# Side-chain substitutions in a nanobody directed at a ClpX-type ZB domain

A protein surface that mixes tryptophan rings, charged groups and exposed loop backbone poses a problem of balance: a partner must cover the rings while replacing the hydrogen bonds that polar groups lose with water. This was the problem set by the ClpX-type ZB domain-containing protein of a Deltaproteobacteria bacterium, here paired with a 119-residue nanobody. All structures and binding effects were computed rather than measured.

Target sequence: MSDIQEDWRLQGQEWLREELLRYEQYKPQKAGSEHDHCEFCWTRFRTVAKEGVATEGYVTPDRRWICESCYEDFKLLFDWILEI

Starting nanobody: QVQLVESGGGLVQAGGSLRLSCTASGRTSSIGYNAWFRQAPGKEREFLATVSVSDGRTYYMDSVKGRFTISRDKGKNTVYLQMDSLKPEDTAVYYCTARVPTRGGGNYWGQGTQVTVSS

Predicted starting complex, target first:
């Protein structure tokens, strides 16, 4: 509880509470533009696997991305709804 | 809606110090957080430090804790990274960021400034 409240990854993302998320393979909105980062830890998303990047994760309807680790760490705090 | 420009990069000897600046323009009152990242050749961007605009709370990755200090000058819309005890492995392009923590907001990045630390 208190450790989550002081987690550096928490930077005002209250607007994400109760958001509908889909688990997807990463796809940039614009071809050739891989500039998405996790909304919490800023891990970069890429279409090709390499050290230090994510190739899939959770995404909101307006295409904001959340990596697997941050999803697992914060899902209870944010009450996310997983859409199949 | 937020533009960021880094400055202060350059060449410095190991053990030296350098101060990076990042000036924000545009809708700067919406900024909630600032951060610094770096990218060394052949590596992905690495998070270094962040500061909260509202309460000044900071966080540092272990690799730079005690050597780097993030700070803000609210009156100038400028965030700084003071880098002390520099090592050759600190050589990288340094990027500042601003986060506007709303659905309509986003994460904004500067163009980067090169820091080269010689041995």
């Amino acid at each position: 509880m208190s450790d989550i409240q002081e987690d550096w990854r928490l930077q005002g993302q209250e607007w994400l509470r109760e958001e509908l998320l889909r688990y997807e393979q990463y796809k940039p909105q614009k071809a050739g533009s891989e500039h998405d980062h996790c909304e919490f830890c800023w891990t970069r998303f890429r279409t090709v696997a390499k050290e230090g990047v994510a190739t899939e994760g959770y995404v909101t309807p307006d295409r904001r991305w959340i990596c697997e680790s941050c999803y697992e760490d914060f899902k209870l705090l944010f009450d996310w709804i997983l859409e199949i | 809606q937020v533009q960021l420009v880094e400055s202060g990069g350059g060449l410095v000897q190991a053990g030296g110090s350098l101060r990076l600046s990042c000036t924000a323009s545009g809708r700067t009152s919406s900024i909630g957080y600032n951060a610094w990242f770096r990218q060394a050749p052949g590596k992905e961007r690495e998070f270094l430090a962040t500061v909260s605009v509202s309460d000044g709370r900071t966080y540092y990755m272990d690799s730079v804790k005690g050597r780097f200090t993030i700070s803000r000058d609210k009156g100038k819309n400028t965030v700084y990274l003071q880098m002390d005890s520099l090592k050759p492995e600190d050589t990288a392009v340094y990027y500042c960021t601003a986060r506007v923590p709303t659905r309509g907001g986003g994460n904004y990045w500067g163009q980067g400034t090169q820091v080269t630390v010689s041995s």

Residues were numbered sequentially along each chain, without an antibody numbering scheme. Every substitution was made in the nanobody, in its framework or its complementarity-determining regions (CDRs). Each design was compared with its parent, the best design up to that point.

## Tyrosine 59 to valine and arginine 99 to tyrosine

Tyr59 in CDR2 rested against the target's Trp8, while Arg99 in CDR3 lay on its Trp42 and hydrogen-bonded to Gln11 and the Glu39 backbone. For the change to valine and tyrosine, respectively, predicted binding was lower. No reliable complex emerged, and the effect could not be divided between the substitutions.

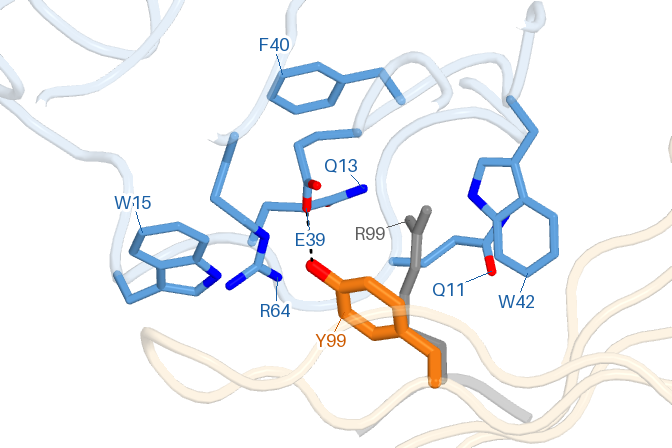
Arginine 99 to tyrosine near the target's Gln11, Glu39 and Trp42, with the old side chain gray, the new one orange and target residues blue. These views use one predicted model apiece and draw its polar contacts as dashes; some don't hold up in repeat predictions, and the text doesn't count them.

## Threonine 102 to leucine

Thr102 in CDR3 only grazed the target's Trp15 and Arg64. With leucine there, the modelled complex stayed about as stable as before, and the parent was kept. Leucine grazed the same residues, suggesting that this side chain was too peripheral to profit from added hydrophobicity.

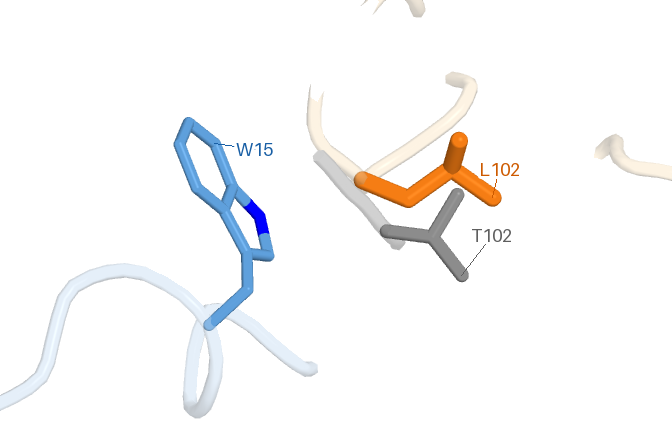
Threonine 102 to leucine beside the target's Trp15.

## Tyrosine 59 to asparagine and arginine 99 to glycine

The residues covering the target's Trp8 and Trp42 were next exchanged for asparagine and glycine. The variant's predicted grip loosened greatly, and it could not be placed with confidence. Removing both an aromatic ring and a long hydrogen-bond donor probably left too little to anchor the nanobody.

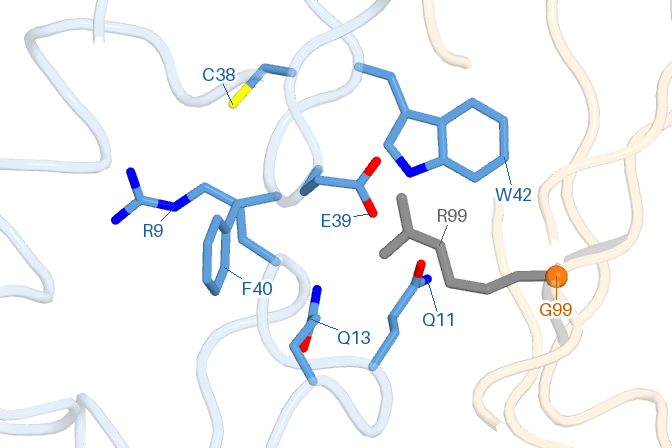
Arginine 99 to glycine, laid onto the parent's pose, near the target's Gln11, Glu39 and Trp42.

## Tyrosine 33 to asparagine and serine 52 to glycine

Tyr33 in CDR1 leaned on the target's Gln11, whereas Ser52 in CDR2 had no lasting contact. The asparagine and glycine variant was predicted to perform better than the parent and replaced it.

Asn33 still met Gln11, and Gly52 brushed it. The nanobody's Thr50 and Arg99 lost their hydrogen bonds to that glutamine, but its Ala35 and Phe47 reached the target's Trp42, and its Phe37 reached His37. The two smaller residues may together have let the nanobody settle closer around these rings.

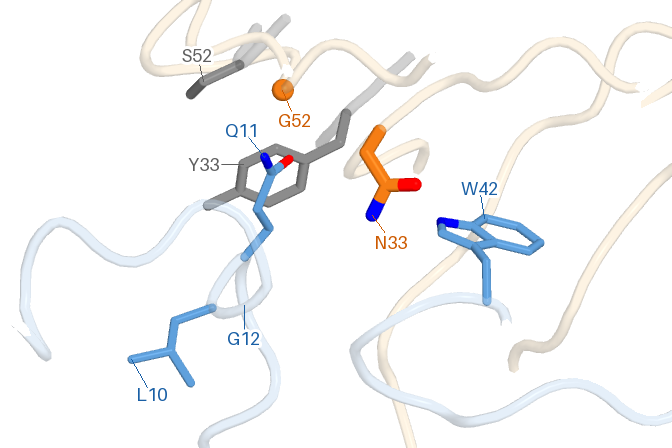
Tyrosine 33 to asparagine and serine 52 to glycine near the target's Gln11 and Trp42.

## Arginine 99 to lysine

Arg99 now hydrogen-bonded to the backbone of the target's Cys38 and Glu39 and lay against Glu39 and Trp42. One would expect the lysine variant to bind more weakly than the parent. Lysine kept only the Trp42 contact. Since the charge was unchanged, the position apparently needed the reach and multiple donors of the guanidinium group.

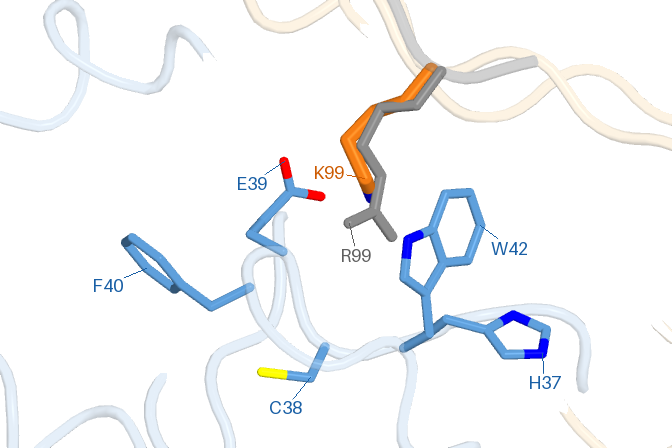
Arginine 99 to lysine beside the target's Cys38, Glu39 and Trp42.

## Arginine 57 to isoleucine

Arg57 in CDR2 lay along the target's Glu6 and Trp8, hydrogen-bonding to the Glu6 backbone. For isoleucine, computed binding was lower. It retained Trp8 and made a main-chain hydrogen bond to the target's Gln11, but lost Glu6. A short hydrocarbon evidently could cover the ring without serving the polar segment beside it.

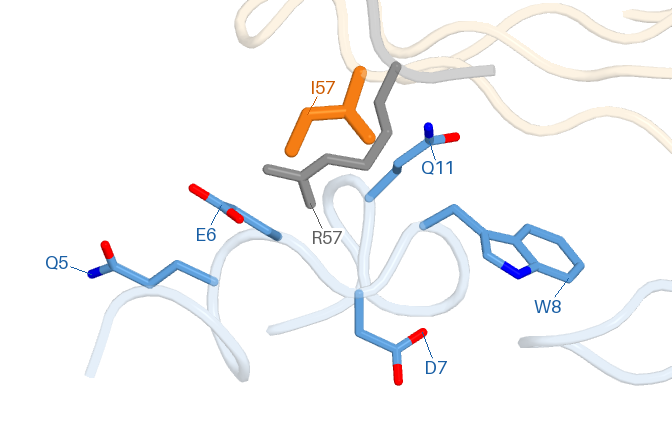
Arginine 57 to isoleucine near the target's Glu6, Trp8 and Gln11.

## Threonine 97 to tyrosine

Thr97, at the base of CDR3, touched the target's Trp42. Owing to the tyrosine, the predicted complex weakened. The new ring also met Trp42, and the nanobody's Arg99 gained a salt bridge to the target's Glu39, but its Phe47 and Thr50 left Trp8. The added bulk probably shifted the binder at the expense of that second tryptophan.

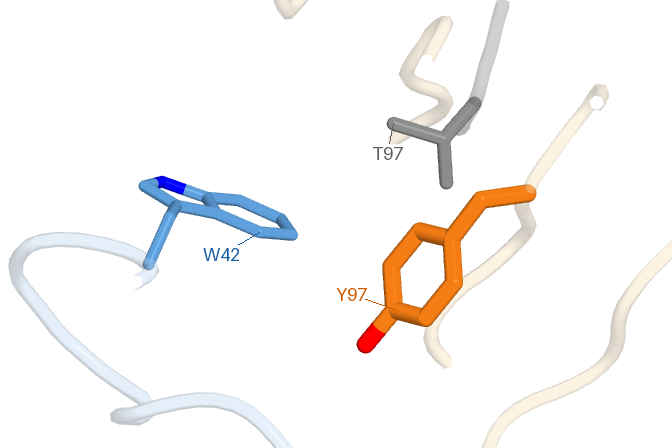
Threonine 97 to tyrosine against the target's Trp42.

## Asparagine 107 to serine

Asn107 in CDR3 also bordered the target's Trp42. The serine variant's modelled grip neither tightened nor loosened appreciably, so the parent remained. Serine made no persistent contact, while the backbone of the nanobody's Val100 and Gly104 found the target's Arg64 and Asp62. The lost contact seemed either minor or compensated.

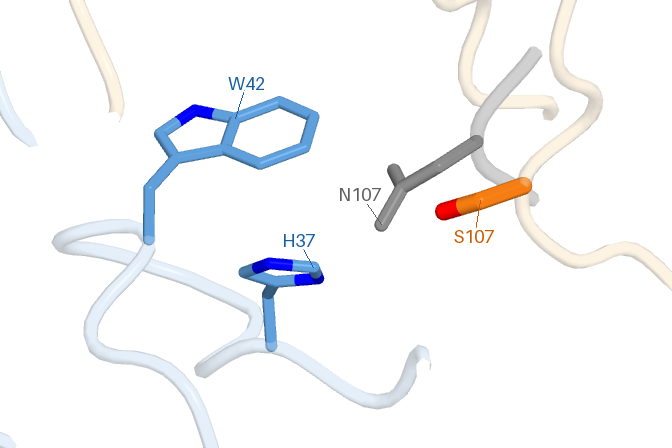
Asparagine 107 to serine near the target's His37 and Trp42.

## Valine 53 to isoleucine and arginine 103 to threonine

Val53 in CDR2 skimmed the target's Gln11. Arg103 in CDR3 covered its Trp15, paired with Glu19 and made a main-chain hydrogen bond to Arg64. The isoleucine and threonine variant performed worse than the parent in the predictions. Ile53 had no regular partner, and Thr103 touched only the target's Asp62. Losing arginine's contacts was the likelier cause, though it was not isolated.

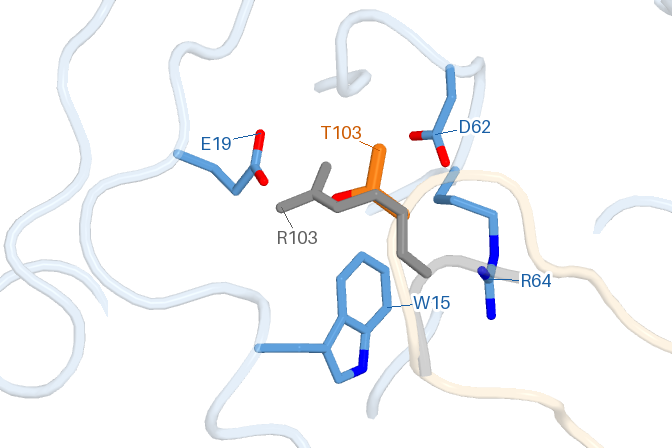
Arginine 103 to threonine among the target's Trp15, Glu19, Asp62 and Arg64.

## Arginine 99 to tyrosine and threonine 102 to valine

Arg99 held the target's Cys38, Glu39 and Trp42, and the Thr102 backbone now bonded to its Arg64. One would expect the tyrosine and valine variant to bind far more weakly. It had no dependable binding geometry. Because leucine had been tolerated at 102, albeit in an earlier parent, suspicion fell mainly on the loss of arginine.

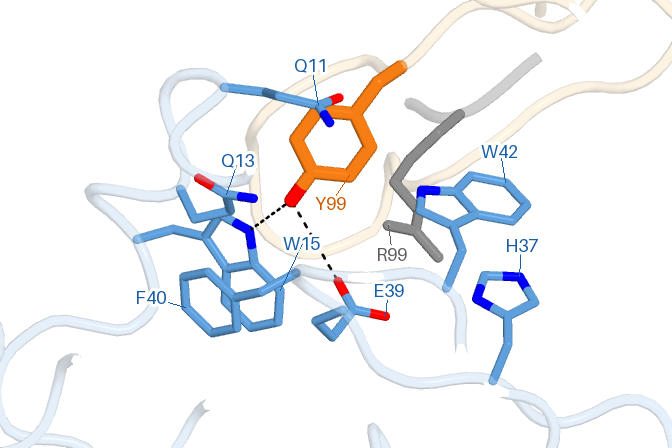
Arginine 99 to tyrosine near the target's Glu39, Phe40 and Trp42.

## Arginine 103 to valine

Arg103, which spanned the target's Trp15 and Glu19, was next replaced alone. For valine, predicted binding was lower. Valine still touched Trp15 but could not form the salt bridge. As with threonine, the result suggested that the position benefited from a long, positively charged side chain able to reach both partners.

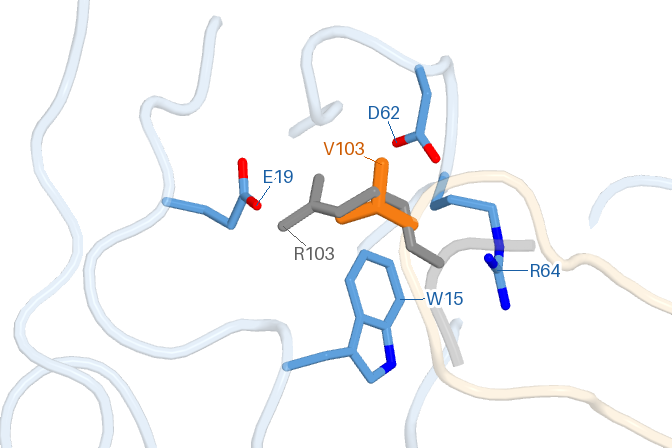
Arginine 103 to valine near the target's Trp15 and Glu19.

## Threonine 50 to valine and glycine 52 to serine

In CDR2, Thr50 contacted the target's Trp8 and Gly52 lightly touched Gln11. Owing to valine and serine together, the computed complex weakened. Val50 met Gln11 instead of Trp8, Ser52 remained marginal, and the nanobody's Arg57 lost the target's Glu6. Either removing the hydroxyl at 50 or restoring a side chain at 52 could have disturbed the loop.

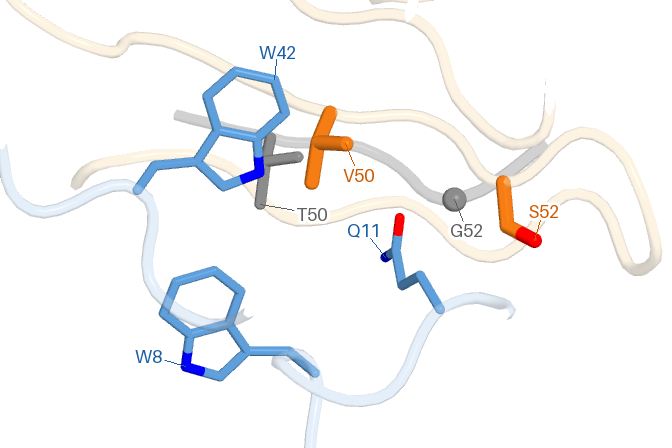
Threonine 50 to valine and glycine 52 to serine near the target's Trp8, Gln11 and Trp42.

## Serine 54 to arginine

Ser54 in CDR2 had no consistent contact with the target. The arginine variant's predicted grip tightened, and it became the parent. Arginine likewise lacked a steady partner, so the contacts did not explain the gain. Longer-range attraction to the acidic target, whose Glu14 lay nearby, was one possibility.

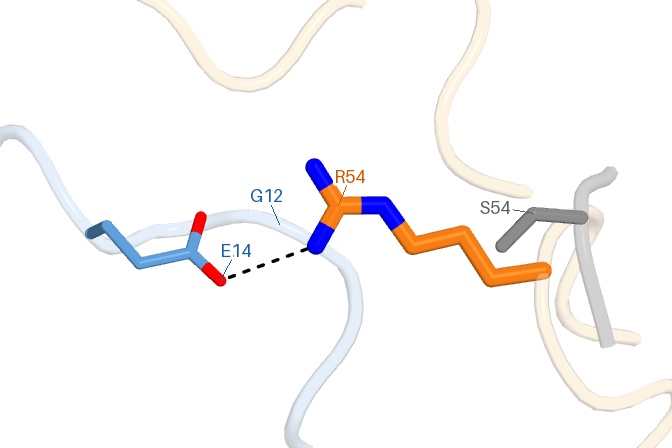
Serine 54 to arginine near the target's Gly12 and Glu14.

## Asparagine 33 to tyrosine and arginine 57 to alanine

Asn33 adjoined the target's Gln11, while Arg57 lay on its Trp8 and held Glu6 through both a hydrogen bond and a salt bridge. The tyrosine and alanine variant was predicted to perform far worse than the parent, with no credible docking arrangement. Tyr33 had been compatible with the starting complex, so truncating Arg57 probably contributed, perhaps compounded by the returning bulk.

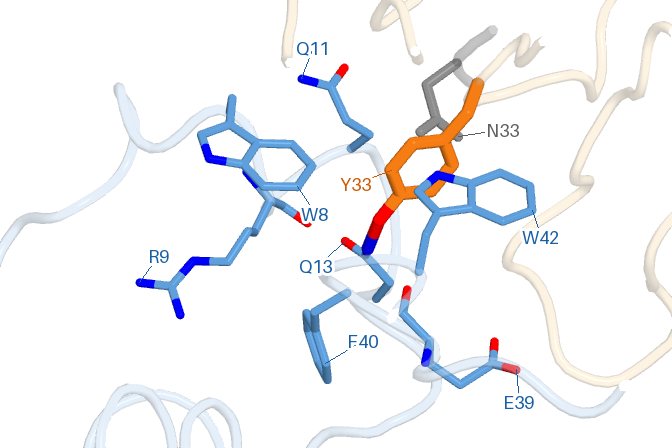
Asparagine 33 to tyrosine near the target's Gln11 and Trp42.

## Arginine 54 to glutamate and glycine 105 to glutamate

Arg54 still had no fixed partner, and Gly105 in CDR3 barely reached the target's Arg64. One would expect the double glutamate variant to bind more weakly than the parent. Glu54 made no steady contact, Glu105 bonded to Arg64 through its backbone, and the nanobody's Arg103 lost a salt bridge to the target's Asp62. Added negative charge plausibly suited this acidic target poorly.

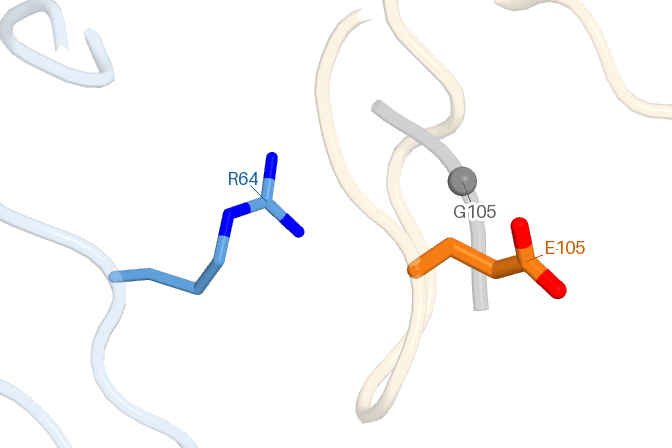
Glycine 105 to glutamate beside the target's Arg64.

## Tyrosine 59 to phenylalanine

Tyr59 continued to rest on the target's Trp8. For phenylalanine, modelled binding was essentially steady, and the parent was retained. The ring kept its contact, implying that the hydroxyl added little.

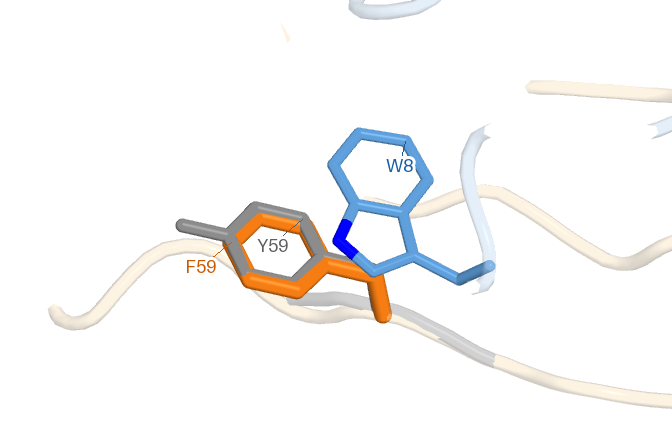
Tyrosine 59 to phenylalanine against the target's Trp8.

## Proline 101 to asparagine

Pro101 in CDR3 lay against the target's Gly12 and Gln13, with a main-chain hydrogen bond to Trp15. Owing to the asparagine, the predicted complex strengthened, and this design became the parent.

Asn101 hydrogen-bonded to the backbone of the target's Gln11 and Gly12 while touching Gly12 and Trp15. The nanobody's Asn33 and Thr50 also gained hydrogen bonds to Gln11, although its Asp55 lost one. Unlike proline, asparagine can donate hydrogen bonds, which probably suited this exposed backbone.

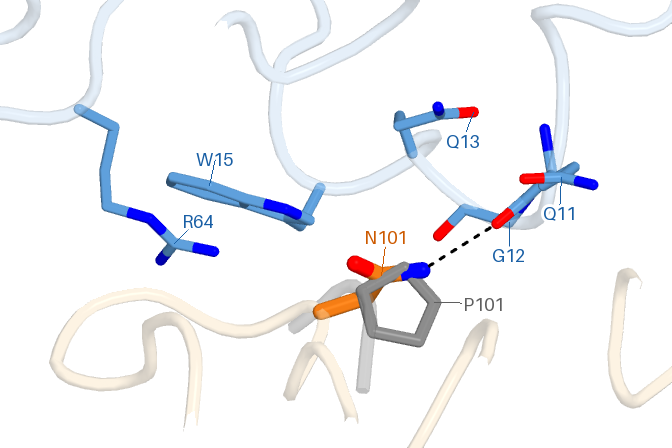
Proline 101 to asparagine beside the target's Gln11, Gly12 and Trp15.

## Asparagine 33 to lysine and arginine 54 to serine

Asn33 now hydrogen-bonded to the target's Gln11, and Arg54 formed a salt bridge with its Glu14. The computed grip of the lysine and serine variant loosened. Lys33 reached instead to the target's Trp42 and Glu39 backbone, Ser54 had no partner, and the nanobody's Thr50 lost its bond to Gln11. Both the disrupted glutamine network and the missing salt bridge may have mattered.

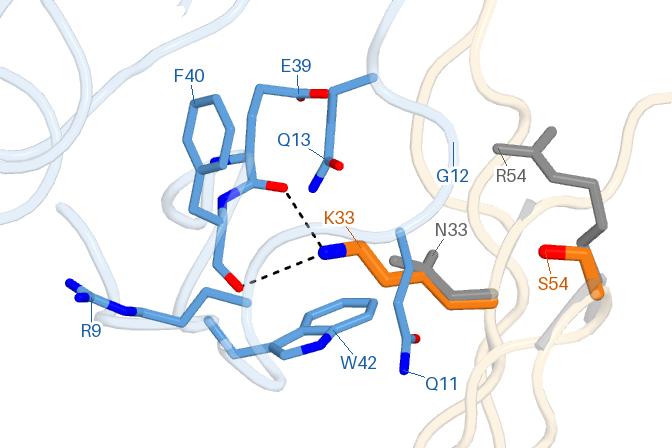
Asparagine 33 to lysine and arginine 54 to serine near the target's Gln11, Glu39 and Trp42.

## Threonine 97 to tyrosine in a later parent

Thr97 still touched the target's Trp42 when tyrosine was introduced here. The variant was predicted to perform worse than the parent. Tyr97 met Trp42, but the nanobody's Asn107 lost that ring, and its Thr50 and Arg57 lost Trp8. This second withdrawal from Trp8 supported the inference that tyrosine was too bulky.

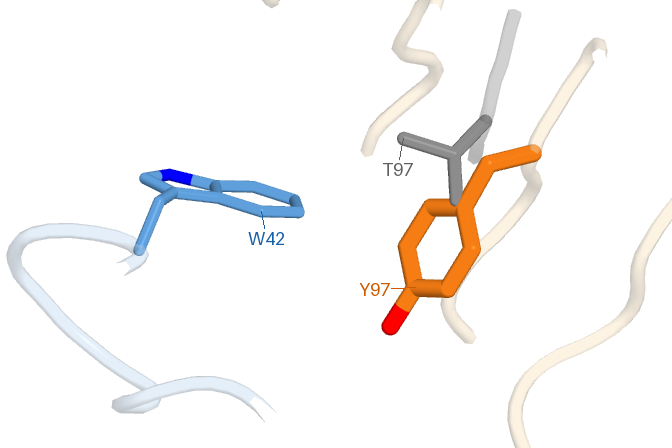
Threonine 97 to tyrosine beside the target's Trp42.

## The resulting design and the preferences of the site

The best design carried tyrosine 33 to asparagine, serine 52 to glycine, serine 54 to arginine and proline 101 to asparagine. It was predicted to bind far better than the starting nanobody, with a confidently modelled interface.

Final nanobody: QVQLVESGGGLVQAGGSLRLSCTASGRTSSIGNNAWFRQAPGKEREFLATVGVRDGRTYYMDSVKGRFTISRDKGKNTVYLQMDSLKPEDTAVYYCTARVNTRGGGNYWGQGTQVTVSS

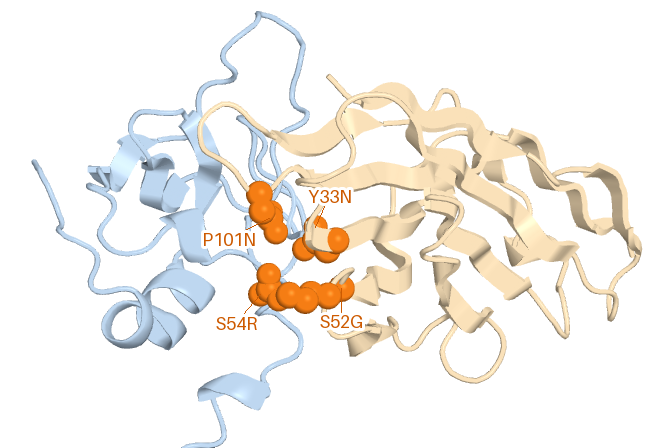
The final complex, with the target pale blue, the nanobody pale orange and the side chains that differ from the start as orange spheres.

The predictions favored covering two target tryptophans at once. Trp42 was enclosed by the nanobody's Ala35, Phe37, Phe47, Thr50, Thr97, Arg99 and Asn107, and Trp8 by its Thr50, Arg57 and Tyr59. A compact residue suited position 97, and either tyrosine or phenylalanine served at 59.

They also favored nanobody arginines: at 99 for the target's Cys38 and Glu39 backbone, at 57 for the segment from Glu6 to Gln11, at 103 for Trp15 and Glu19, and at 54 near Glu14. The target's Gln11 and Gly12 were best met by small polar residues, with asparagine at 101 and, on evidence from paired substitutions, Asn33 and Thr50 alongside Gly52. The nanobody's Glu44 paired with the target's Arg44, Arg46 and Lys50 but was never varied, while positions 102 and 107 tolerated the single substitutions tried.

The predictions disfavored replacing any of those four arginines, even with lysine at 99, adding the pair of glutamates at 54 and 105, and crowding the target's Trp42 with a large ring at 97.